# Side-chain replacements in a minibinder against the arsenical resistance operon repressor

The target is the arsenical resistance operon repressor from Eubacteriales.

Target sequence: MTEELPMVGRLPEFNEAEIRREVKRYKALGDETRLKMFRVLETGEHCVCELMEIFRLNQSLVSHHVKILENAGLVQGQRVGKFVYYHVVDGS

Starting binder sequence: MIKVKVVVMTKDGAEEKEIKLKKSNLTLEELAEEVLKEIRKEYKNVKKIVIFVRKKDKLVMARFKNGKFVLLLGEDPLAVNGKGQEIKVFVYDQ

Structure prediction before any mutation:
């Protein structure tokens, strides 16, 4: 008998795009600072300047973290004048 | 006397200033009202203010908007007196 033994139970078929999206979300929230930042943004819209104050981080570091959250589809930024505001994406 | 650092967010950018309040031992809501009273002498379209009070490693954040005061982060300190407290207020003028 030259065939491999059949596996007991087969893995479900995965939606690979959906899996990658979920992995991005977990990776984005798998950082203490970013998780706290997401929790703060759940209280409402906040500008980068407020996040700088809350976390005692410079603009570059705040932008780094929120961009990771944004790329994962968890938050969305919009520019109003000279300031950028972030809010949690509905349905996250 | 309570010293408050204020950042006024305008369409043209942020303007930093410091105001001194003649009162002592304010609640967060009273602080918001006092800052708003002072700021409205110069800024006429204030939409909201966001208050930060930091003492050592503890941060309190509150928002005053449309006559409503909301504690957003931390525990209400019961009294804001400037002793060992850093007080910063973001004022949104458009």

All structures, and all judgements of whether a replacement strengthens, weakens or preserves binding, are computed rather than measured.

## The edges of the binder's sheet

Design 1 changes binder glutamate 86 to leucine. In the starting design, Glu86 lies on strand 6 and forms a salt bridge with target Arg56. The prediction is a large regression from the starting design. The variant cannot be placed reliably on the target, so its contacts are unknown. Leucine cannot pair with a positive charge, which makes loss of the salt bridge a plausible contributor.

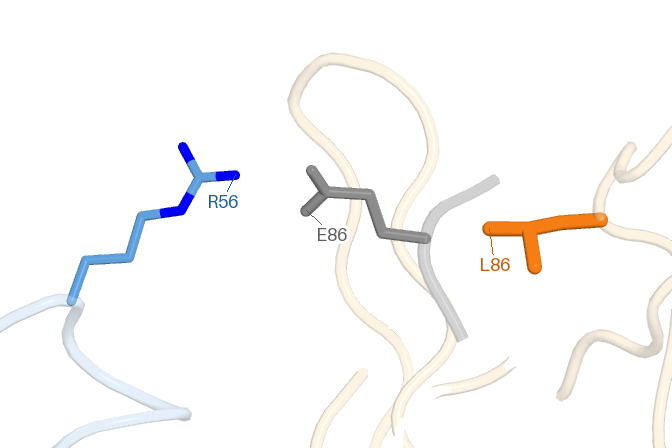
Glutamate 86 to leucine, with the variant laid onto the earlier design's pose, showing the old side chain in gray, the new one in orange and target Arg56 in blue. Throughout, dashed lines are the polar contacts of just the one model drawn; only those that persist from model to model count as bonds in the text.

Design 2 returns to the starting sequence and changes alanine 14 to aspartate on strand 2, where the alanine rests against target Phe83. This replacement is predicted to weaken binding. Asp14 makes no stable contact, and binder Val50 also loses its packing against target Glu50. A charged carboxylate is probably a poorer neighbor for the aromatic ring than a methyl group. Ala14 is retained.

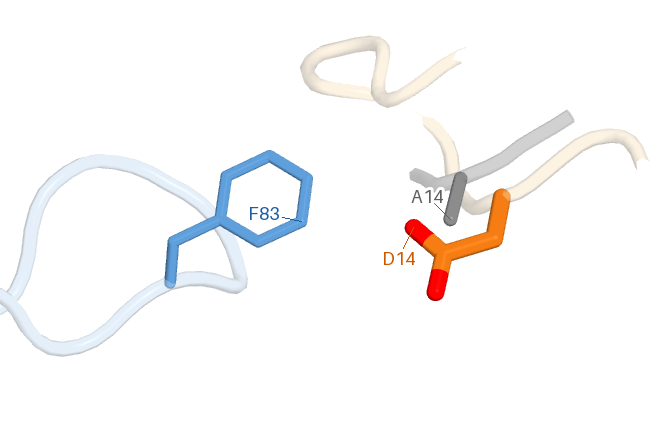
Alanine 14 to aspartate, shown with target Phe83.

## The strands facing target Glu50, Glu53 and Ile54

Design 3 changes phenylalanine 52 to proline on binder strand 3. The phenylalanine lies across Glu50, Glu53 and Ile54 of a target helix. The variant is expected to associate less readily than the starting design, which remains the best so far. Pro52 only grazes target Glu53 and Ile54, although binder Asp12 gains a backbone hydrogen bond with target Lys82. Proline offers less packing surface and lacks the amide hydrogen used in strand pairing, and either could explain the loss.

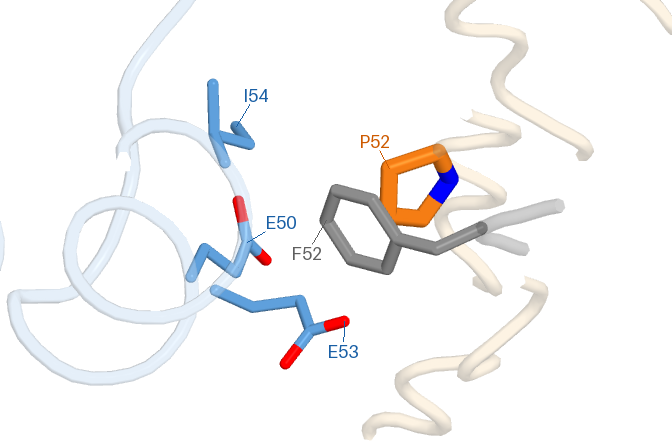
Phenylalanine 52 to proline, shown with target Glu50, Glu53 and Ile54.

Design 4 combines valine 50 to isoleucine with phenylalanine 52 to leucine, both on strand 3. Binder Val50 touches target Glu50, which Phe52 also contacts along with target Glu53 and Ile54. The calculations indicate that the pair favors complex formation. Binder Ile50 keeps the contact with target Glu50, while Leu52 covers only target Glu53 and Ile54. Elsewhere, binder Leu72 meets target Thr43, and binder Met61 leaves target Ile54. The two aliphatic side chains may share the helix surface more comfortably, though this design alone cannot separate their effects. Both are carried forward in the new best design so far.

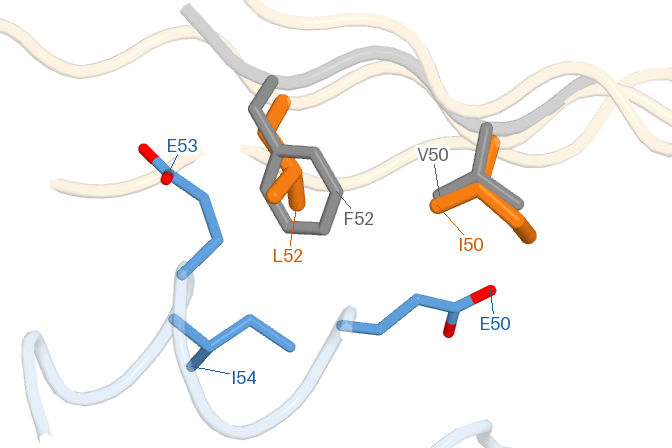
Phenylalanine 52 to leucine and valine 50 to isoleucine, shown with target Glu50, Glu53 and Ile54.

Design 5 changes leucine 52 back to phenylalanine while keeping Ile50. The leucine sits against target Glu53 and Ile54. By prediction, the reversal leaves the binder holding the target far less tightly than the best design so far. Phe52 touches the same two residues and binder Met61 regains target Ile54, but binder Ile50 loses target Glu50 and binder Leu72 loses target Thr43. The larger ring may prevent the rest of the sheet from settling onto the target. This comparison isolates a benefit of Leu52, at least alongside Ile50, and the leucine stays.

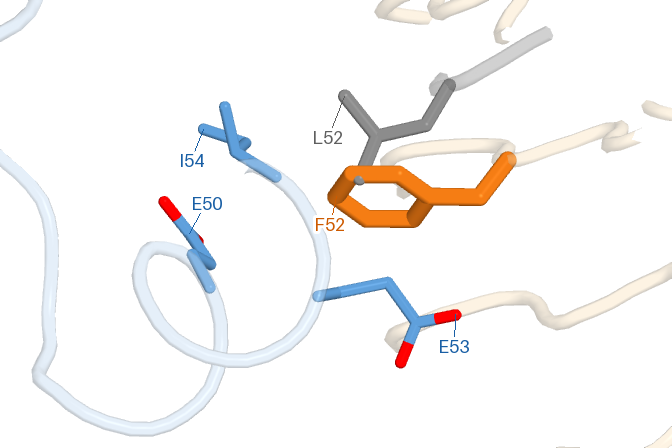
Leucine 52 to phenylalanine, shown with target Glu50, Glu53 and Ile54.

Design 6 changes leucine 59 to threonine on strand 4, where the leucine makes a hydrophobic contact with target Ile54. The computed result is a large regression from the best design so far. Thr59 has no persistent partner on the target. It is shorter and more polar than leucine and probably cannot cover the isoleucine, and the replacement is dropped.

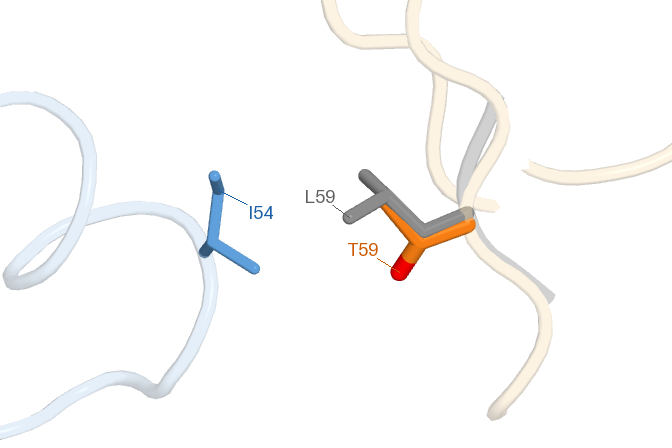
Leucine 59 to threonine, shown with target Ile54.

## Contacts near target Arg56 and Phe83

Design 7 pairs lysine 11 to tryptophan with arginine 54 to alanine. Binder Lys11, in a loop, only brushes target Lys82. Binder Arg54, on strand 3, hydrogen-bonds to the backbone of target Glu53 and Ile54 and lies against target Arg56 despite their like charges. Together the replacements greatly weaken predicted binding. Trp11 rests on target Val80 and Gly81, while Ala54 scarcely reaches target Arg56. Binder Leu73 gains contact with target Val40, binder Gln94 hydrogen-bonds to target Tyr85, and binder Glu86 approaches the like-charged target Glu53. Losing the arginine's hydrogen bonds may outweigh the added packing, but neither replacement is tested alone. Neither is kept.

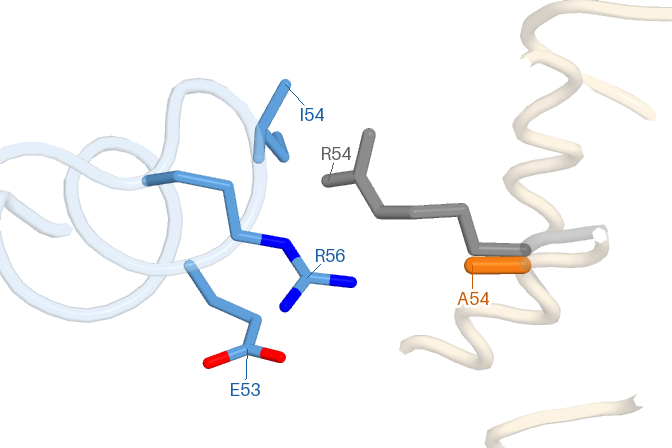
Arginine 54 to alanine, shown with target Glu53, Ile54 and Arg56.

Design 8 changes lysine 48 to asparagine and glutamate 86 to alanine. Binder Lys48, on strand 3, makes marginal contact with target Glu45, and Glu86 pairs with target Arg56. This variant is predicted to associate less readily than the best design so far, and it is set aside. Neither new residue holds a contact with the target. The lost salt bridge is a likely cause, in keeping with design 1, although position 48 may contribute.

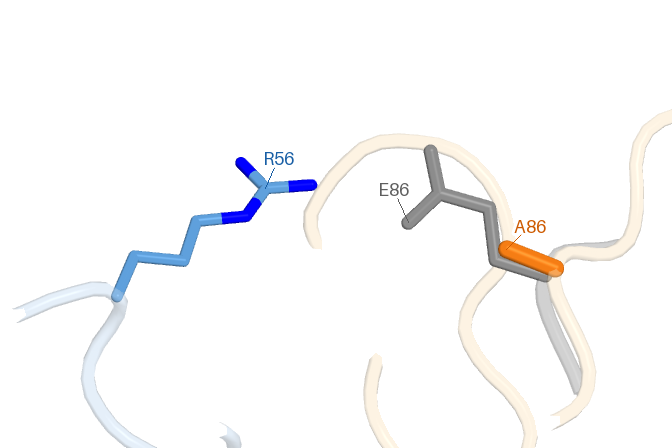
Glutamate 86 to alanine, shown with target Arg56.

Design 9 combines alanine 14 to proline with leucine 59 to alanine. The original residues touch target Phe83 and Ile54, respectively. The calculations indicate that the combination strongly disfavors complex formation. Pro14 still meets target Phe83, but Ala59 has no lasting contact. Binder Met61 picks up target Ile54, while packing is lost between binder Ile50 and target Glu50 and between binder Arg54 and target Arg56. Shortening residue 59 is a plausible cause, given design 6, and proline may also disturb strand 2. Both replacements are discarded.

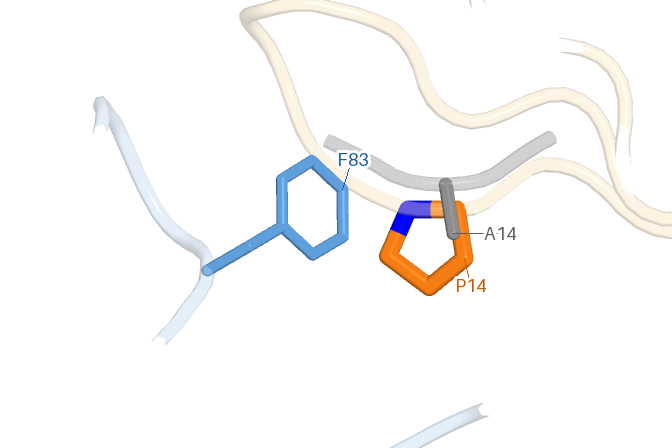
Alanine 14 to proline, shown with target Phe83.

## Binder strands 5 and 6

Design 10 changes tyrosine 92 to histidine on strand 6. The tyrosine hydrogen-bonds to target Glu50 and lies against both that residue and target Tyr85. The replacement is expected to leave the binder holding the target more tightly. His92 hydrogen-bonds to both residues and stays packed against Tyr85. In addition, binder Met9 reaches target Cys47, binder Lys48 forms a salt bridge with target Glu45, and binder Met61 returns to target Ile54. The compact imidazole ring, with two nitrogens available for hydrogen bonding, may suit these polar partners while letting nearby residues approach. His92 joins Ile50 and Leu52 in the best design so far.

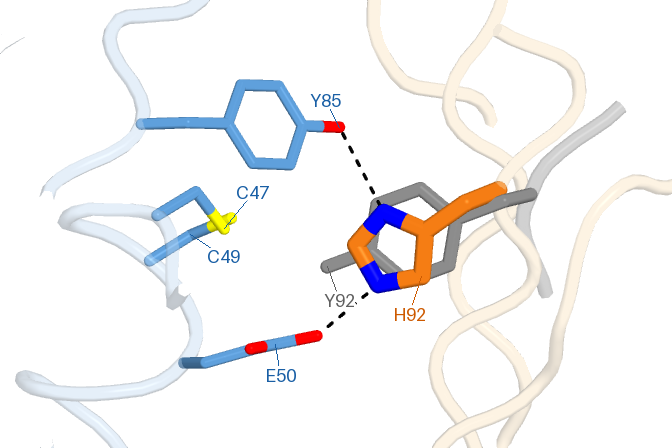
Tyrosine 92 to histidine, shown with target Cys47, Cys49, Glu50 and Tyr85.

Design 11 changes leucine 72 to phenylalanine on strand 5, where the leucine contacts target Thr43. The prediction is a large regression from the best design so far. No dependable arrangement of the complex emerges, so contacts cannot explain the result. One possibility is that a rigid aromatic ring does not fit the space the leucine occupies. Leu72 is retained.

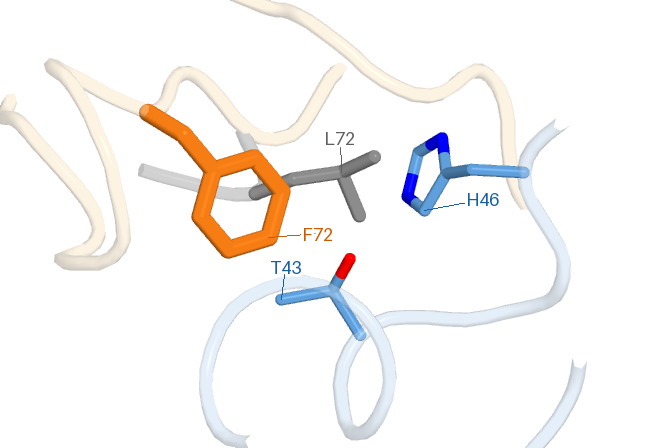
Leucine 72 to phenylalanine, with the variant laid onto the earlier design's pose beside target Thr43 and His46.

Design 12 changes glutamate 86 to valine, again at the binder's salt bridge with target Arg56. The replacement is predicted to weaken binding greatly and is not kept. As with leucine, the binder's placement becomes uncertain. Every design lacking this carboxylate fares worse, which suggests that charge pairing matters here. The milder loss in the alanine-containing design hints that a larger hydrophobic group carries an extra cost.

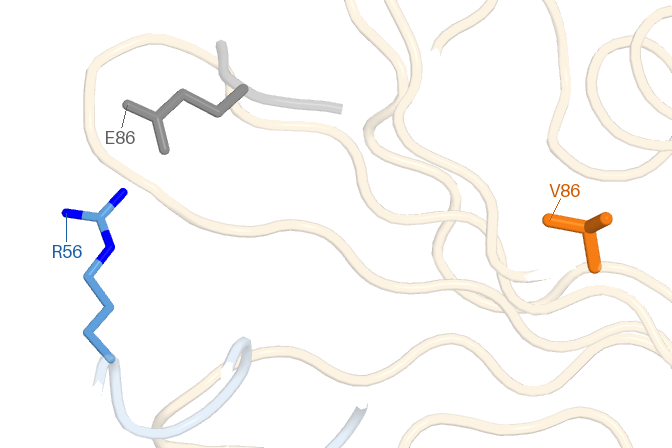
Glutamate 86 to valine, with the variant laid onto the earlier design's pose beside target Arg56.

Design 13 combines threonine 10 to leucine with leucine 72 to tyrosine. Binder Thr10, in a loop, lightly touches target Phe83, and Leu72 rests on target Thr43. The modelled variant associates far less readily than the best design so far. The binder shifts on the target, and neither new side chain finds a stable contact. Together with design 11, this suggests that position 72 accommodates aromatic rings poorly, although an effect of Leu10 cannot be excluded. Neither replacement goes forward.

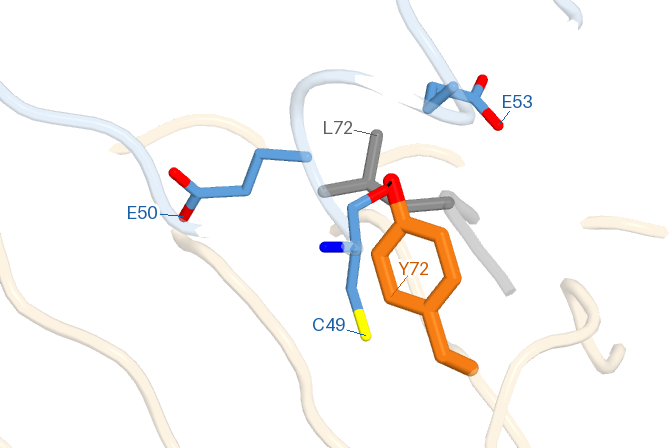
Leucine 72 to tyrosine, with the old binder laid onto the new pose and target Cys49, Glu50 and Glu53 drawn.

Design 14 changes lysine 48 to proline and lysine 88 to tyrosine. These binder lysines form salt bridges with target Glu45 and Glu53, respectively, and Lys88 on strand 6 also packs against its partner. The calculations indicate that the pair strongly disfavors complex formation. Pro48 makes no sustained contact, whereas Tyr88 lies against target Glu53 and hydrogen-bonds to it. Binder His92 loses its hydrogen bonds to target Glu50 and Tyr85, along with its packing on the latter. Removing positive charges that face an acidic surface is probably costly, and proline may distort strand 3, but the effects are not separable. Both lysines stay.

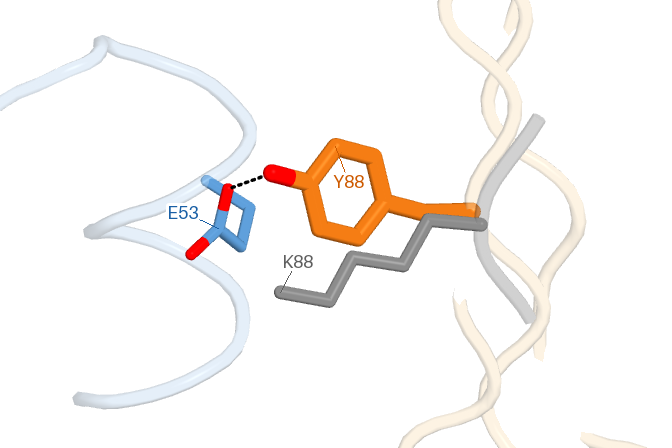
Lysine 88 to tyrosine, shown with target Glu53.

Design 15 changes phenylalanine 90 to tyrosine on strand 6, where the ring sits against target Cys49, Glu50 and Glu53. The added hydroxyl is predicted to leave the binder far less tightly bound. Tyr90 keeps only the contact with target Glu50, and binder Met61 loses target Ile54. The site may lack room or a hydrogen-bonding partner for the hydroxyl, forcing the ring out of position. Phe90 is retained.

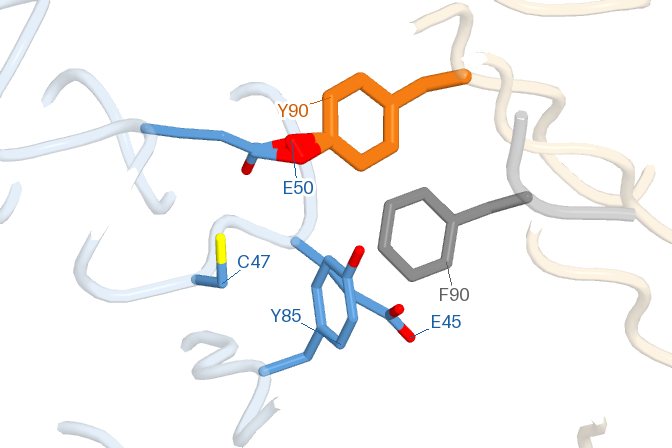
Phenylalanine 90 to tyrosine, with the old binder laid onto the new pose and target Glu45, Cys47, Glu50 and Tyr85 drawn.

## Around the target's cysteines and Glu53

Design 16 combines methionine 9 to proline with alanine 14 to methionine. Binder Met9, on strand 1, touches target Cys47, Cys49 and Phe83, and Ala14 shares the contact with Phe83. The computed outcome is a regression from the best design so far. Pro9 does not engage the target, while Met14 reaches target Cys49 and Phe83. Binder Lys11 gains a backbone hydrogen bond with target Lys82, but binder Lys48 loses its salt bridge with target Glu45. The new methionine may substitute only partly for the old one. The pair is not adopted.

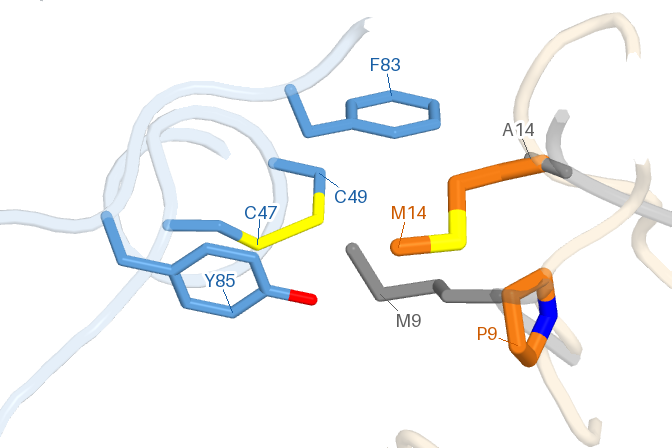
Methionine 9 to proline and alanine 14 to methionine, shown with target Cys47, Cys49, Phe83 and Tyr85.

Design 17 changes methionine 9 to phenylalanine and arginine 54 to leucine. Met9 contacts the two target cysteines and Phe83, while binder Arg54 hydrogen-bonds to the backbone of target Glu53 and Ile54 and rests against target Arg56. The replacements greatly weaken predicted binding and are dropped. The complex is too uncertain for new contacts to be assigned. Leucine cannot make the arginine's side-chain hydrogen bonds, and phenylalanine may crowd the cysteines, so either could be responsible.

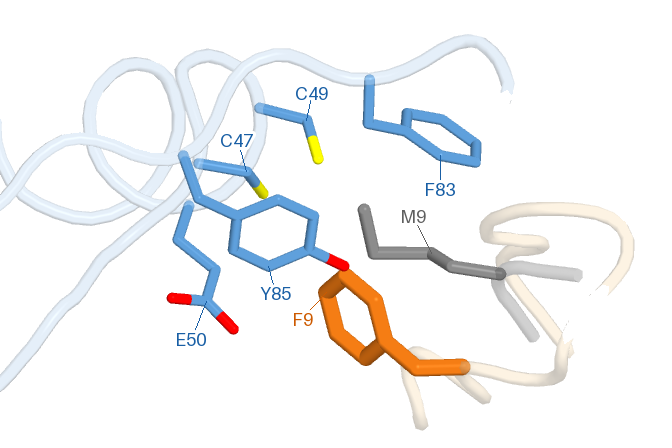
Methionine 9 to phenylalanine, with the variant laid onto the earlier design's pose beside target Cys47, Cys49, Glu50, Phe83 and Tyr85.

Design 18 pairs leucine 73 to proline with lysine 88 to aspartate. Binder Leu73, on strand 5, touches target Thr43, and Lys88 forms its salt bridge with target Glu53. The variant is expected to associate less readily than the best design so far. Pro73 still contacts target Thr43, and Asp88 now places a negative charge against target Glu53. Binder Ile50 gains contact with target His46, while binder Gln94 loses target Val80. Exchanging attraction for repulsion is a likely cause, though the proline may share responsibility. Neither replacement is kept.

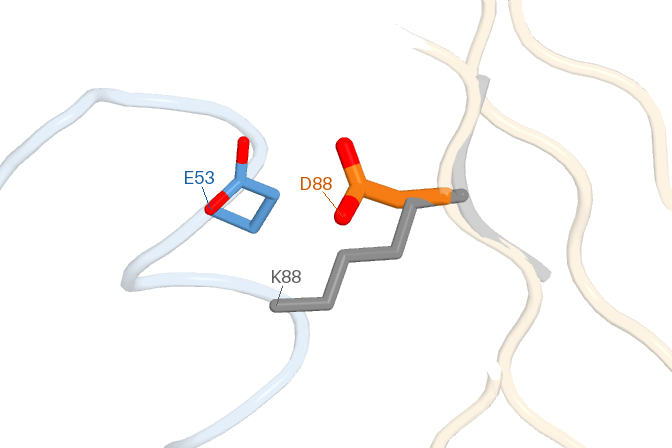
Lysine 88 to aspartate, shown with target Glu53.

Design 19 changes methionine 9 to phenylalanine alone, at the site formed by target Cys47, Cys49 and Phe83. The calculations indicate that this strongly disfavors complex formation, and Met9 stays. Once again, no reliable binding position is found. Phe9 is therefore sufficient for a large predicted loss, which leaves the effect of Leu54 in design 17 unresolved. A flexible methionine probably conforms to this patch in a way that a broad, rigid ring cannot.

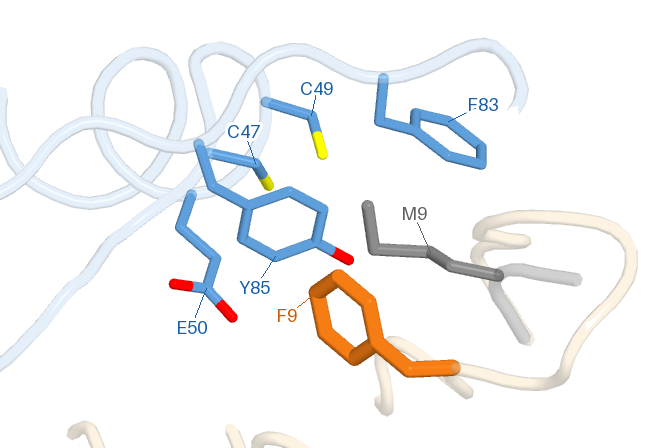
Methionine 9 to phenylalanine as a single replacement, laid onto the earlier design's pose beside target Cys47, Cys49, Glu50, Phe83 and Tyr85.

## The whole interface

The best design overall is design 10, which carries valine 50 to isoleucine, phenylalanine 52 to leucine and tyrosine 92 to histidine. It is predicted to bind far better than the starting design, and its interface is modelled with confidence.

Final binder sequence: MIKVKVVVMTKDGAEEKEIKLKKSNLTLEELAEEVLKEIRKEYKNVKKIIILVRKKDKLVMARFKNGKFVLLLGEDPLAVNGKGQEIKVFVHDQ

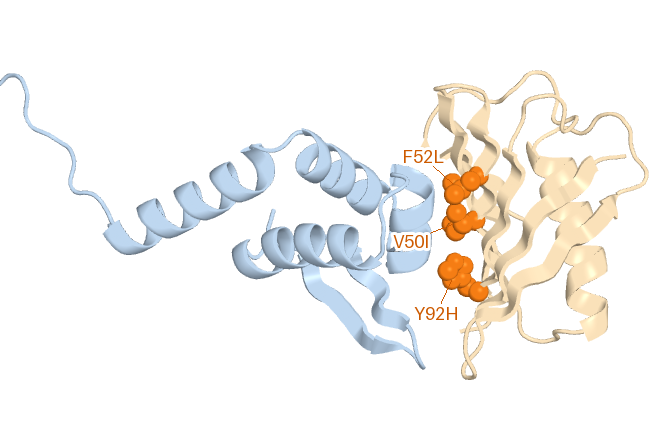
The whole final complex, with the target in pale blue, the binder in pale orange and the side chains that differ from the start as orange spheres.

The predictions favor a sheet that presents closely fitted hydrophobic side chains to the target helix bearing Cys49, Glu50, Glu53 and Ile54. On the binder, this means leucine at 52 alongside isoleucine at 50, leucine at 59 and phenylalanine at 90, with Met61 adding contact. Beside this core, they favor a flexible methionine at 9 against the target's cysteines, a nonpolar residue such as alanine at 14 against target Phe83, and leucine at 72 against target Thr43. At binder position 92, histidine is preferred to tyrosine and links target Glu50 and Tyr85 through hydrogen bonds.

Around the rim, the predictions favor complementary charges, with binder Glu86 facing target Arg56 and binder Lys48 and Lys88 facing target Glu45 and Glu53. Binder Arg54 adds hydrogen bonds to the target backbone, although the support for it and for both lysines comes only from paired replacements. The predictions argue against aromatic rings at binder positions 9, 52 and 72, a hydroxyl on the ring at 90, a shorter side chain at 59, aspartate at 14, and removal or reversal of the paired charges. Every design that puts proline in a strand is also predicted to bind less well, though only at position 52 is that replacement tested alone.